The target is the bacterial UPF0251 protein HNR50_003469.

Target sequence: MPRRFKHRNCRHLDGDRNFKPSGIPSRELEKVEMKLDEFEALRLCDYDGLSQIEAGEAMGVSRGTVQRLLLSGRKKIVDVLLHSKELVVHNKVINHEADTGQS

Starting nanobody (VHH) sequence: DVQLVESGGGLVQPGGSLRLSCAASGFTSRILVMGWFRQAPGKEREFIGAIFRNAEEAYYEVSEKGRFTISRDNSKNTLYLQMNSLRPEDTAVYYCAAITMDPDGNFSPYWGQGTLVTVSS

Co-folded model of the target and the binder:
Amino acid sequence: MPRRFKHRNCRHLDGDRNFKPSGIPSRELEKVEMKLDEFEALRLCDYDGLSQIEAGEAMGVSRGTVQRLLLSGRKKIVDVLLHSKELVVHNKVINHEADTGQS
Amino acid sequence: DVQLVESGGGLVQPGGSLRLSCAASGFTSRILVMGWFRQAPGKEREFIGAIFRNAEEAYYEVSEKGRFTISRDNSKNTLYLQMNSLRPEDTAVYYCAAITMDPDGNFSPYWGQGTLVTVSS
């Protein structure tokens, strides 16, 4: 797929976030990684109550992109609940330039 | 904080029906998702289904045949589990769970204490 030149507007986190079942050490838990854009879509739509169009405007992406991010993020939330996994939300900006094979 | 209190458990005959309720109180506006789990004696906890705040329908794991239905009454901050055609293997403690998100993006899980459902003749 072509690379996106515009980054997605996502609120910065104070560092990675980890959410896990109590009583089980983190090293014993399977990890589910949630990207910052998935996290932001969940926050805007499911926490703040914005429509997918409104969330797309806030994030600088299409409604279709918001829909895909929500689908992915919601499945990860369910997976964590279902299988007692640890959710890890990375604070990295996902929309930063990636190696495209240019050099 | 969020508190979750389940109710509606009890003894029911095979083939019967039961409706469980989970009343949420506290900072309920922060709830991202609510769901139902169950744990039978000697078995691992099992996910039944969940409903996200801005989703129109619940997501299910257990009720492939449509025996279980999850619904929510937003005016009462209450999640429901309608169970039909109950079988002895449905005997379990049923748990309500919620995940909240705060304005800083932290998730917090909350669990009810559970309500016992016994399906026996």
């Amino acid at each position: 797929m072509p690379r996106r030149f515009k980054h997605r507007n996502c609120r910065h986190l104070d560092g990675d976030r980890n959410f896990k079942p109590s009583g089980i050490p983190s090293r014993e838990l399977e990890k589910v990684e949630m990207k910052l854009d998935e996290f932001e879509a969940l926050r805007l739509c499911d926490y703040d109550g914005l429509s997918q169009i409104e969330a797309g405007e806030a994030m600088g992406v299409s409604r279709g992109t918001v829909q895909r991010l929500l689908l992915s993020g919601r499945k990860k939330i369910v997976d964590v609940l279902l299988h007692s996994k640890e959710l890890v939300v990375h604070n990295k900006v996902i929309n930063h330039e990636a190696d495209t094979g240019q050099s | 904080d969020v508190q979750l209190v389940e109710s509606g458990g009890g003894l029911v005959q095979p083939g019967g029906s039961l409706r469980l309720s989970c009343a949420a109180s506290g900072f309920t506006s922060r709830i991202l998702v609510m769901g139902w789990f169950r744990q039978a004696p000697g078995k691992e906890r099992e996910f039944i289904g969940a409903i996200f705040r801005n989703a129109e329908e619940a997501y299910y794991e257990v009720s492939e045949k449509g025996r279980f239905t999850i619904s929510r009454d937003n005016s009462k901050n209450t999640l429901y589990l309608q169970m039909n055609s109950l079988r002895p293997e449905d005997t379990a403690v049923y748990y309500c769970a919620a995940i909240t998100m705060d304005p800083d993006g932290n998730f917090s899980p909350y669990w009810g204490q559970g309500t016992l459902v016994t399906v026996s003749s």

The structures and binding effects described here may be plausible, but all are predictions rather than measurements.

## Mutant 1: V33L/P103D

The binder's Val33, in CDR1, grazes target Ile77 and Leu81, while its Pro103, in CDR3, makes a backbone hydrogen bond to target Arg43. The double edit V33L/P103D is predicted to be tolerated, and the starting design remains the running best. Leu33 stays just as marginal, and Asp103 hydrogen-bonds to target Tyr47 in place of Arg43, which may be an even trade.

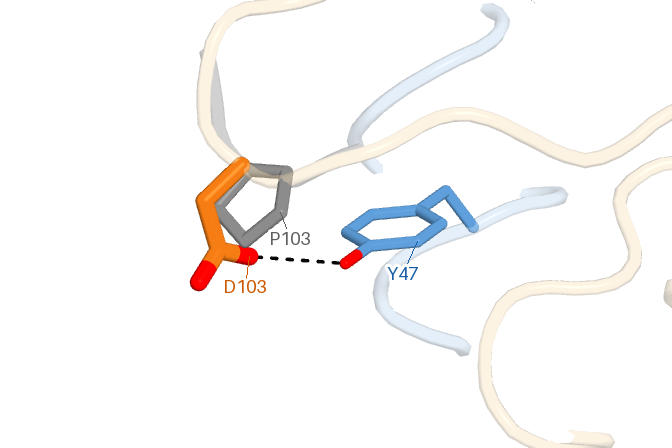
P103D beside target Tyr47, with the old side chain in gray, the new one in orange and the target in blue. These views use one predicted model apiece and draw its polar contacts as dashes; the discussion ignores those that don't recur across predictions.

## Mutant 2: P109A

P109A replaces a CDR3 proline that has no lasting contact with the target. Predicted binding is improved, and this mutant becomes the running best. Ala109 rests against target Phe19. Removing the proline ring may let this stretch of the loop settle a small side chain against the aromatic surface.

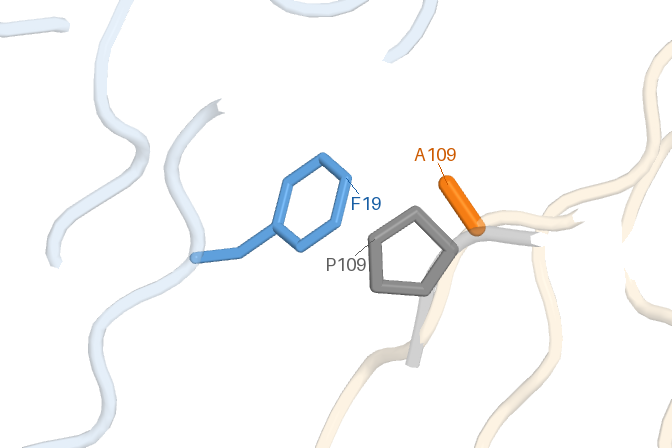
P109A with target Phe19.

## Mutant 3: D104M

Binder Asp104, in CDR3, hydrogen-bonds through its backbone to target Arg17. D104M leaves predicted binding unchanged and is not kept. Met104 makes the same bond, as might be expected of an interaction that does not use the side chain. Elsewhere, binder Arg30 loses contact with target Tyr47, at no evident net cost.

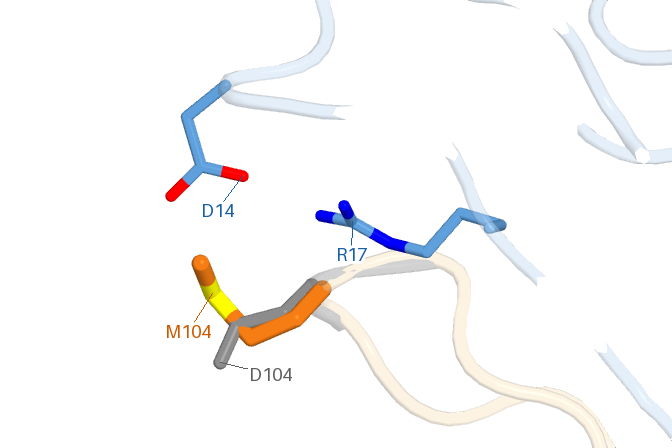
D104M with target Asp14 and Arg17.

## Mutant 4: F52W

The binder's Phe52, in CDR2, sits against the target's helical residues Leu42, Asp46, Arg74, Ile77 and Val78. F52W is predicted to be tolerated, without displacing the running best. Trp52 touches the same residues, suggesting that the site has room for a larger aromatic ring but offers it nothing extra.

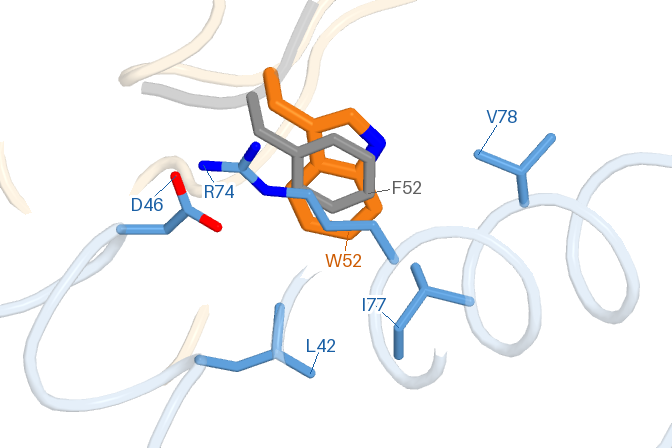
F52W among target Leu42, Asp46, Arg74, Ile77 and Val78.

## Mutant 5: R30V

R30V shortens a CDR1 residue that lies against target Tyr47. It is predicted to strengthen binding greatly and joins P109A in the running best. Val30 keeps the Tyr47 contact, and binder Phe107 now also reaches target Leu42. A compact, nonpolar side chain may be easier to hold against the tyrosine ring than a flexible, charged one, though the contacts alone do not explain so large a gain.

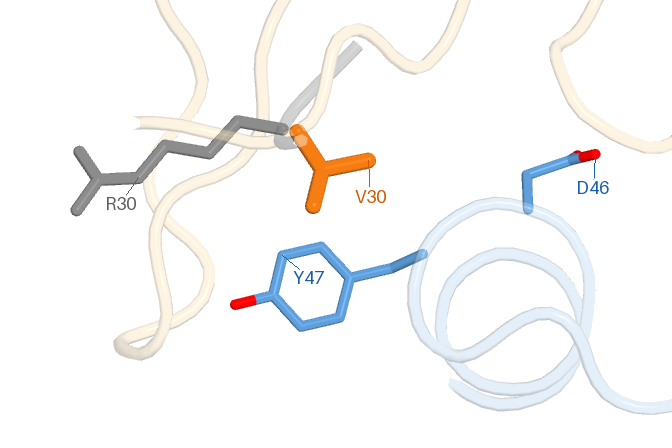
R30V with target Asp46 and Tyr47.

## Mutant 6: D104G/A109S

D104G/A109S alters binder Asp104, whose backbone bonds to target Arg17, and binder Ala109, which touches target Phe19. Predicted binding is unchanged, and neither edit is carried forward. Both contacts survive. Glycine still supplies a backbone, and serine is probably close enough to alanine in size to fit beside the ring.

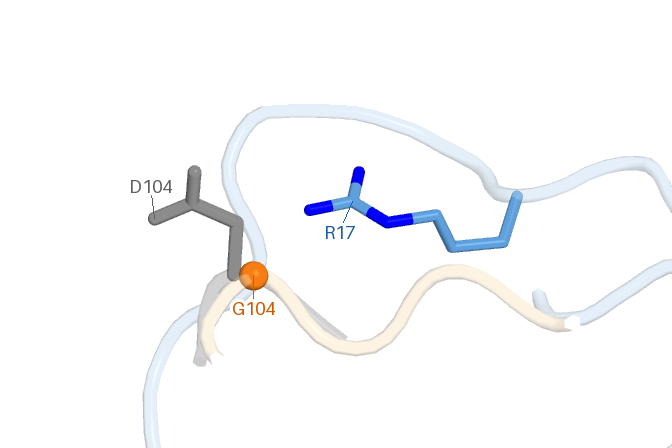
D104G with target Arg17.

## Mutant 7: D102W

Binder Asp102, in CDR3, only brushes target Tyr47. With D102W the nanobody is predicted to bind worse, so the aspartate stays. Trp102 engages Tyr47 no better, and binder Phe107 loses its contact with target Leu42. The bulky ring may disturb the loop without finding a surface of its own to cover.

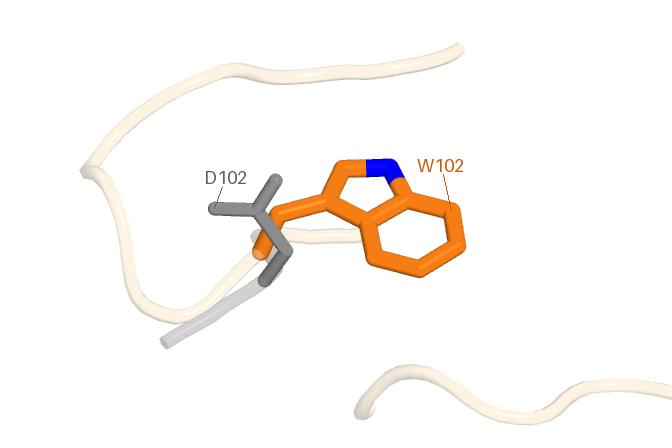
D102W, with no target residue near enough to be drawn.

## Mutant 8: I99D

The binder's Ile99, in CDR3, makes hydrophobic contact with target Phe19 and Leu81. I99D is predicted to be damaging and is dropped. Asp99 only skims target Ile77 and Leu81. Binder Asn106 picks up a contact with target Phe19, but binder Ala109 loses its own, and binder Phe107 parts from target Leu42. A carboxylate is costly to strip of water, and this nonpolar patch probably offers nothing in return.

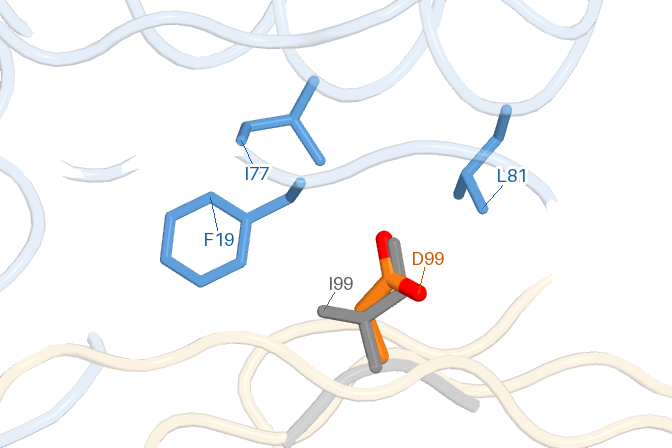
I99D with target Phe19, Ile77 and Leu81.

## Mutant 9: P103Y/F107R

In the running best, binder Pro103 lightly touches target Tyr47, while binder Phe107 nestles among target Phe19, Phe39, Leu42, Ile77 and Leu87. P103Y/F107R sharply reduces predicted binding and is not kept. The complex cannot be modelled reliably, so no new contacts can be described. Placing a charge in that hydrophobic cluster is a plausible cause, but neither edit is tested alone.

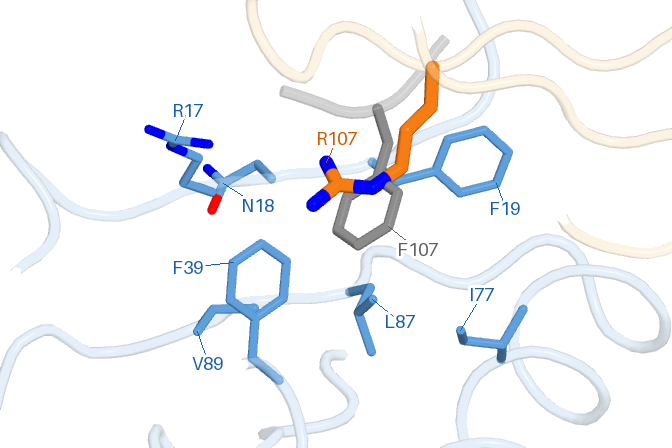
F107R with target Arg17, Asn18, Phe19, Phe39, Ile77, Leu87 and Val89.

## Mutant 10: F52I

F52I puts a branched aliphatic side chain in place of the CDR2 ring that spans target Leu42, Asp46, Arg74, Ile77 and Val78. The mutant is predicted to bind far worse, and Phe52 is retained. Ile52 reaches only Arg74 and Val78. Binder Leu32, Phe47 and Asn54 also lose packing against target Tyr47, Val78 and Cys45, respectively, although binder Pro103 gains some against Tyr47. Since tryptophan is tolerated here, the site appears to need a broad aromatic surface, and hydrophobicity alone falls short.

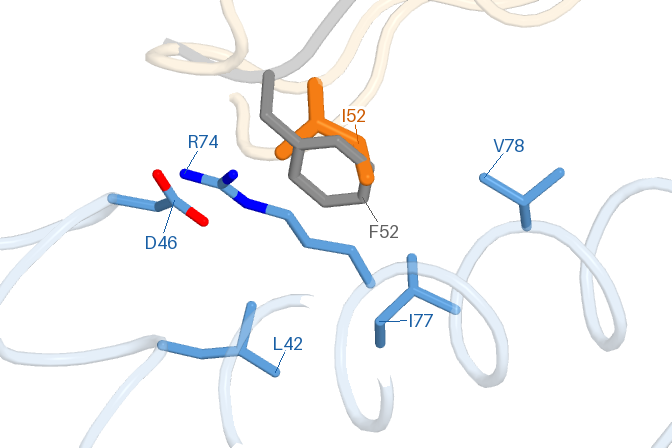
F52I among target Leu42, Asp46, Arg74, Ile77 and Val78.

## Mutant 11: V30Y

V30Y enlarges the CDR1 valine that rests on target Tyr47. The edit is predicted to weaken binding, so Val30 stays. Tyr30 still meets Tyr47, but binder Arg53 exchanges its hydrogen bond to the backbone of target Asp46 for simple packing, and binder Phe107 no longer reaches target Leu42. Valine outranks both arginine and tyrosine, which suggests that a compact residue here helps the rest of the interface seat properly.

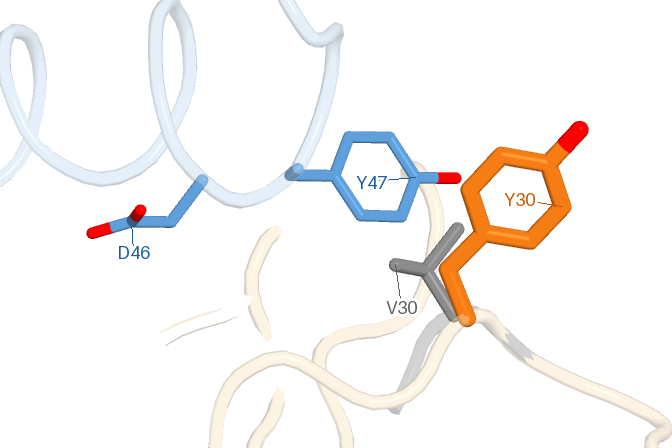
V30Y with target Asp46 and Tyr47.

## Mutant 12: M101L/F107L

In CDR3, binder Met101 lies across target Phe39, Arg43 and Tyr47, and binder Phe107 contacts target Phe19, Phe39, Leu42, Ile77 and Leu87. M101L/F107L is predicted to be tolerated, and the running best stands. Leu101 keeps Phe39 and Tyr47, Leu107 keeps only Phe19, and binder Leu32 slips off target Tyr47. The thinner contacts do not explain the even result; remaining hydrophobic may matter more at these positions than touching every neighbor.

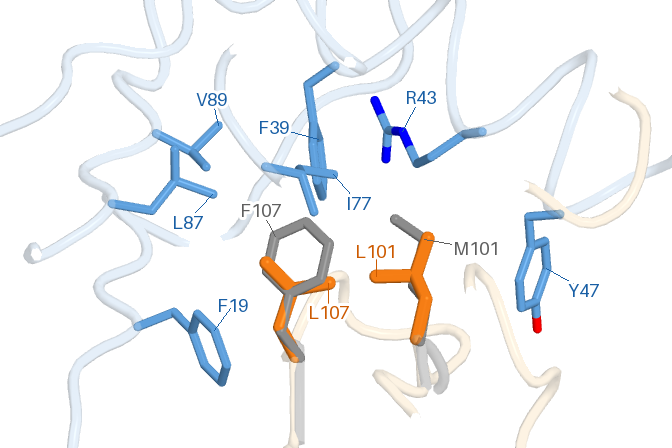
M101L/F107L with target Phe19, Phe39, Arg43, Tyr47, Ile77, Leu87 and Val89.

## Mutant 13: P103E/G105Y

Binder Pro103 has only glancing contact with target Tyr47, as does binder Gly105 with target Arg17 and Phe39. Under P103E/G105Y, predicted binding is unchanged, and the pair is set aside. Glu103 remains peripheral. Tyr105 covers target Phe39, Arg43 and Tyr47 and hydrogen-bonds to Arg43, while binder Met101 loses its Arg43 contact. The tyrosine may partly be taking over surface that the methionine already used.

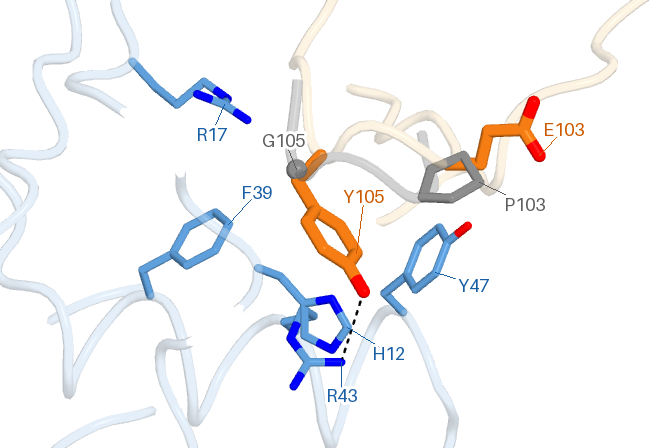
P103E/G105Y with target His12, Arg17, Phe39, Arg43 and Tyr47.

## Mutant 14: Y59K

The binder's Tyr59, in CDR2, leans on target Val78. Y59K is predicted to be tolerated but is not adopted. Lys59 forms no persistent contact with the target, so the tyrosine's packing probably contributes little.

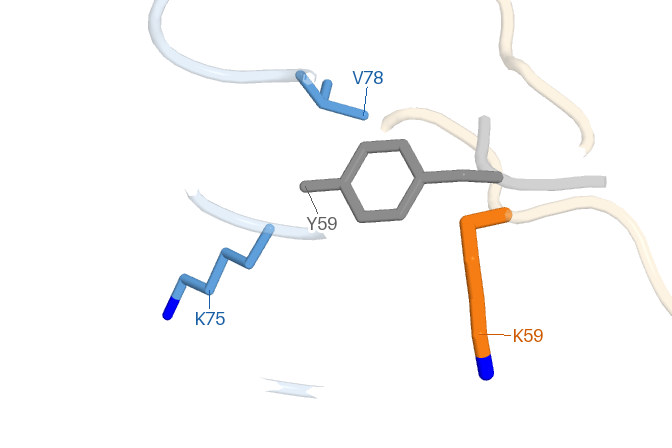
Y59K with target Lys75 and Val78.

## Mutant 15: R53Q

Binder Arg53, in CDR2, hydrogen-bonds to the backbone of target Asp46 and Tyr47. R53Q reduces predicted binding, and the arginine is kept. Gln53 lies against Asp46 but makes neither bond. Glutamine can donate hydrogen bonds, yet it probably lacks the reach and positive charge that suit arginine to the carbonyls near the end of this target helix.

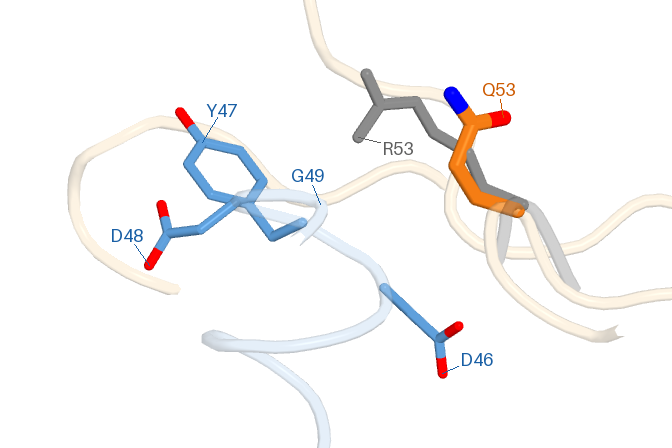
R53Q with target Asp46, Tyr47, Asp48 and Gly49.

## Mutant 16: R53L

R53L swaps the same arginine, bonded to the backbone of target Asp46 and Tyr47, for a nonpolar residue. It is predicted to be severely damaging and is discarded. Leu53 hardly reaches Asp46, and its side chain cannot hydrogen-bond. The order of arginine, then glutamine, then leucine is consistent with a polar site that prefers a long, positively charged donor.

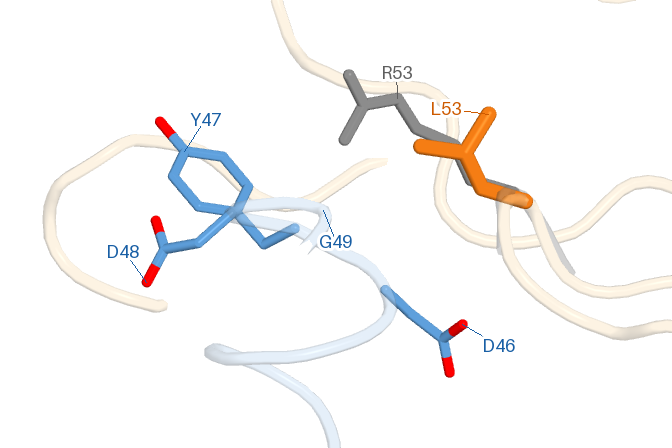
R53L with target Asp46, Tyr47, Asp48 and Gly49.

## Mutant 17: Y59R/D104I

Y59R/D104I replaces binder Tyr59, which touches target Val78, and binder Asp104, whose backbone bonds to target Arg17. The mutant is predicted to bind about as well as the running best, which stays in place. Arg59 merely grazes target Leu71 and Lys75, and Ile104 preserves the backbone bond. Both positions again appear largely indifferent to the side chain.

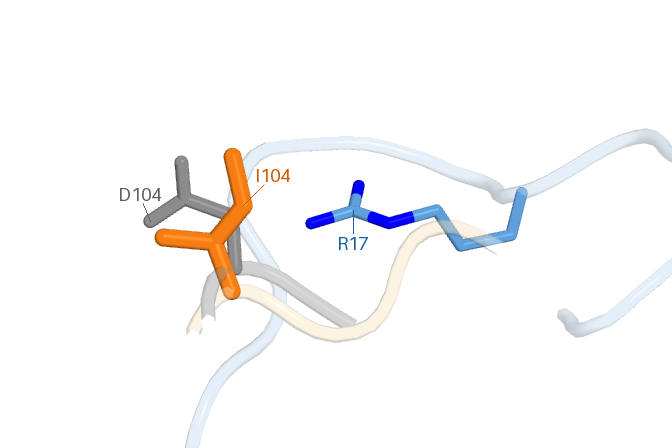
D104I with target Arg17.

## Mutant 18: G105S/F107L

Binder Gly105 sits at the fringe of target Arg17 and Phe39, and binder Phe107 occupies the cluster of target Phe19, Phe39, Leu42, Ile77 and Leu87. G105S/F107L is predicted to be advantageous, and both edits enter the running best. Ser105 presses against Phe39 and hydrogen-bonds to target Arg43, while Leu107 retains only Phe19. Unlike Tyr105, serine leaves binder Met101 in contact with Arg43, so it may add a bond without crowding its neighbor. Neither edit is tested alone, however, and the gain belongs to the pair.

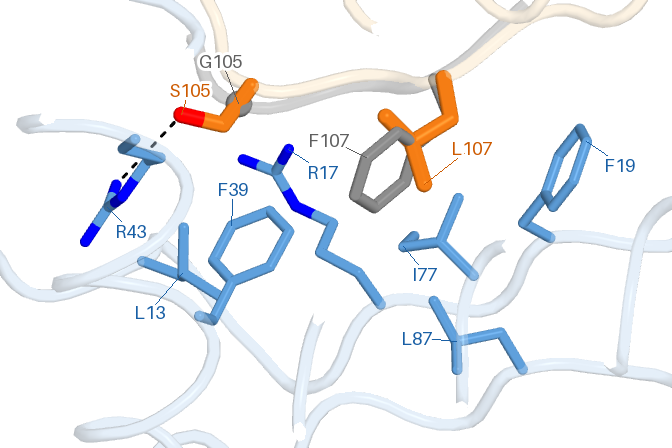
G105S/F107L with target Leu13, Arg17, Phe19, Phe39, Arg43, Ile77 and Leu87.

## Mutant 19: L107N

L107N exchanges the binder leucine resting on target Phe19 for a polar residue of similar size. Predicted binding is greatly reduced, and the edit is dropped. Asn107 has no stable contact with the target. The losses extend to binder Leu32 against target Tyr47, binder Ile99 against target Phe19, and the backbone bond from binder Asp104 to target Arg17. A hydrophobic residue at 107 may therefore help hold much of CDR3 in position.

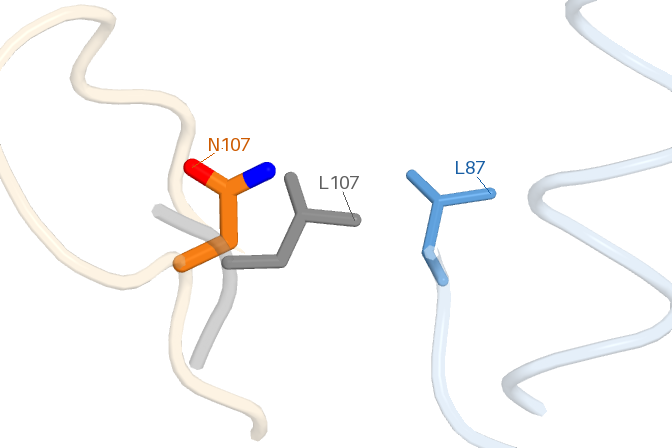
L107N with target Leu87, the old binder being superimposed on the new pose.

## The final design

The overall best is mutant 18, which carries R30V/G105S/F107L/P109A. It is predicted to bind far better than the starting nanobody, and its interface is modelled with confidence.

Final sequence: DVQLVESGGGLVQPGGSLRLSCAASGFTSVILVMGWFRQAPGKEREFIGAIFRNAEEAYYEVSEKGRFTISRDNSKNTLYLQMNSLRPEDTAVYYCAAITMDPDSNLSAYWGQGTLVTVSS

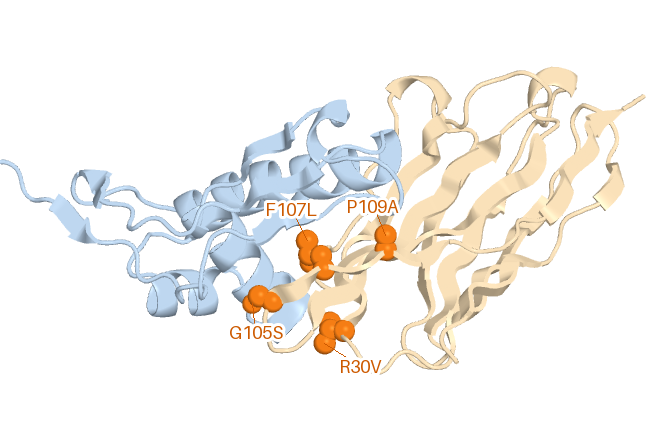
The whole final complex, with the target in pale blue, the binder in pale orange and the side chains that differ from the start as orange spheres.

## What this target wants from a binder

The predictions favor a binder that covers the target's helical face and nearby Phe19 with hydrophobic side chains, supported by well-placed hydrogen bonds. In CDR2, they favor an aromatic residue at 52, phenylalanine or tryptophan, spanning target Leu42, Asp46, Arg74, Ile77 and Val78, and arginine at 53 for the backbone of target Asp46 and Tyr47. In CDR1, compact valine at 30 is the best partner tried for target Tyr47.

In CDR3, they favor hydrophobic residues at 99 and 107 and a small residue such as alanine at 109, all gathered around target Phe19. Serine at 105, bonded to target Arg43, is favored in combination with leucine at 107. Binder Leu32, Asn54 and Asn106 also contact the target, as do Ala97 and the framework residues Phe37, Phe47 and Trp111 around target Val78, Leu81 and Leu82, but their preferences are untested.

Binder positions 59 and 104 accept varied side chains with little predicted effect, and leucine at 33 or 101 and acidic residues at 103 are tolerated within double edits. The predictions disfavor polar or charged residues at 99 and 107, loss of the aromatic ring at 52 or the arginine at 53, bulky residues at 30 and 102, and proline at 109.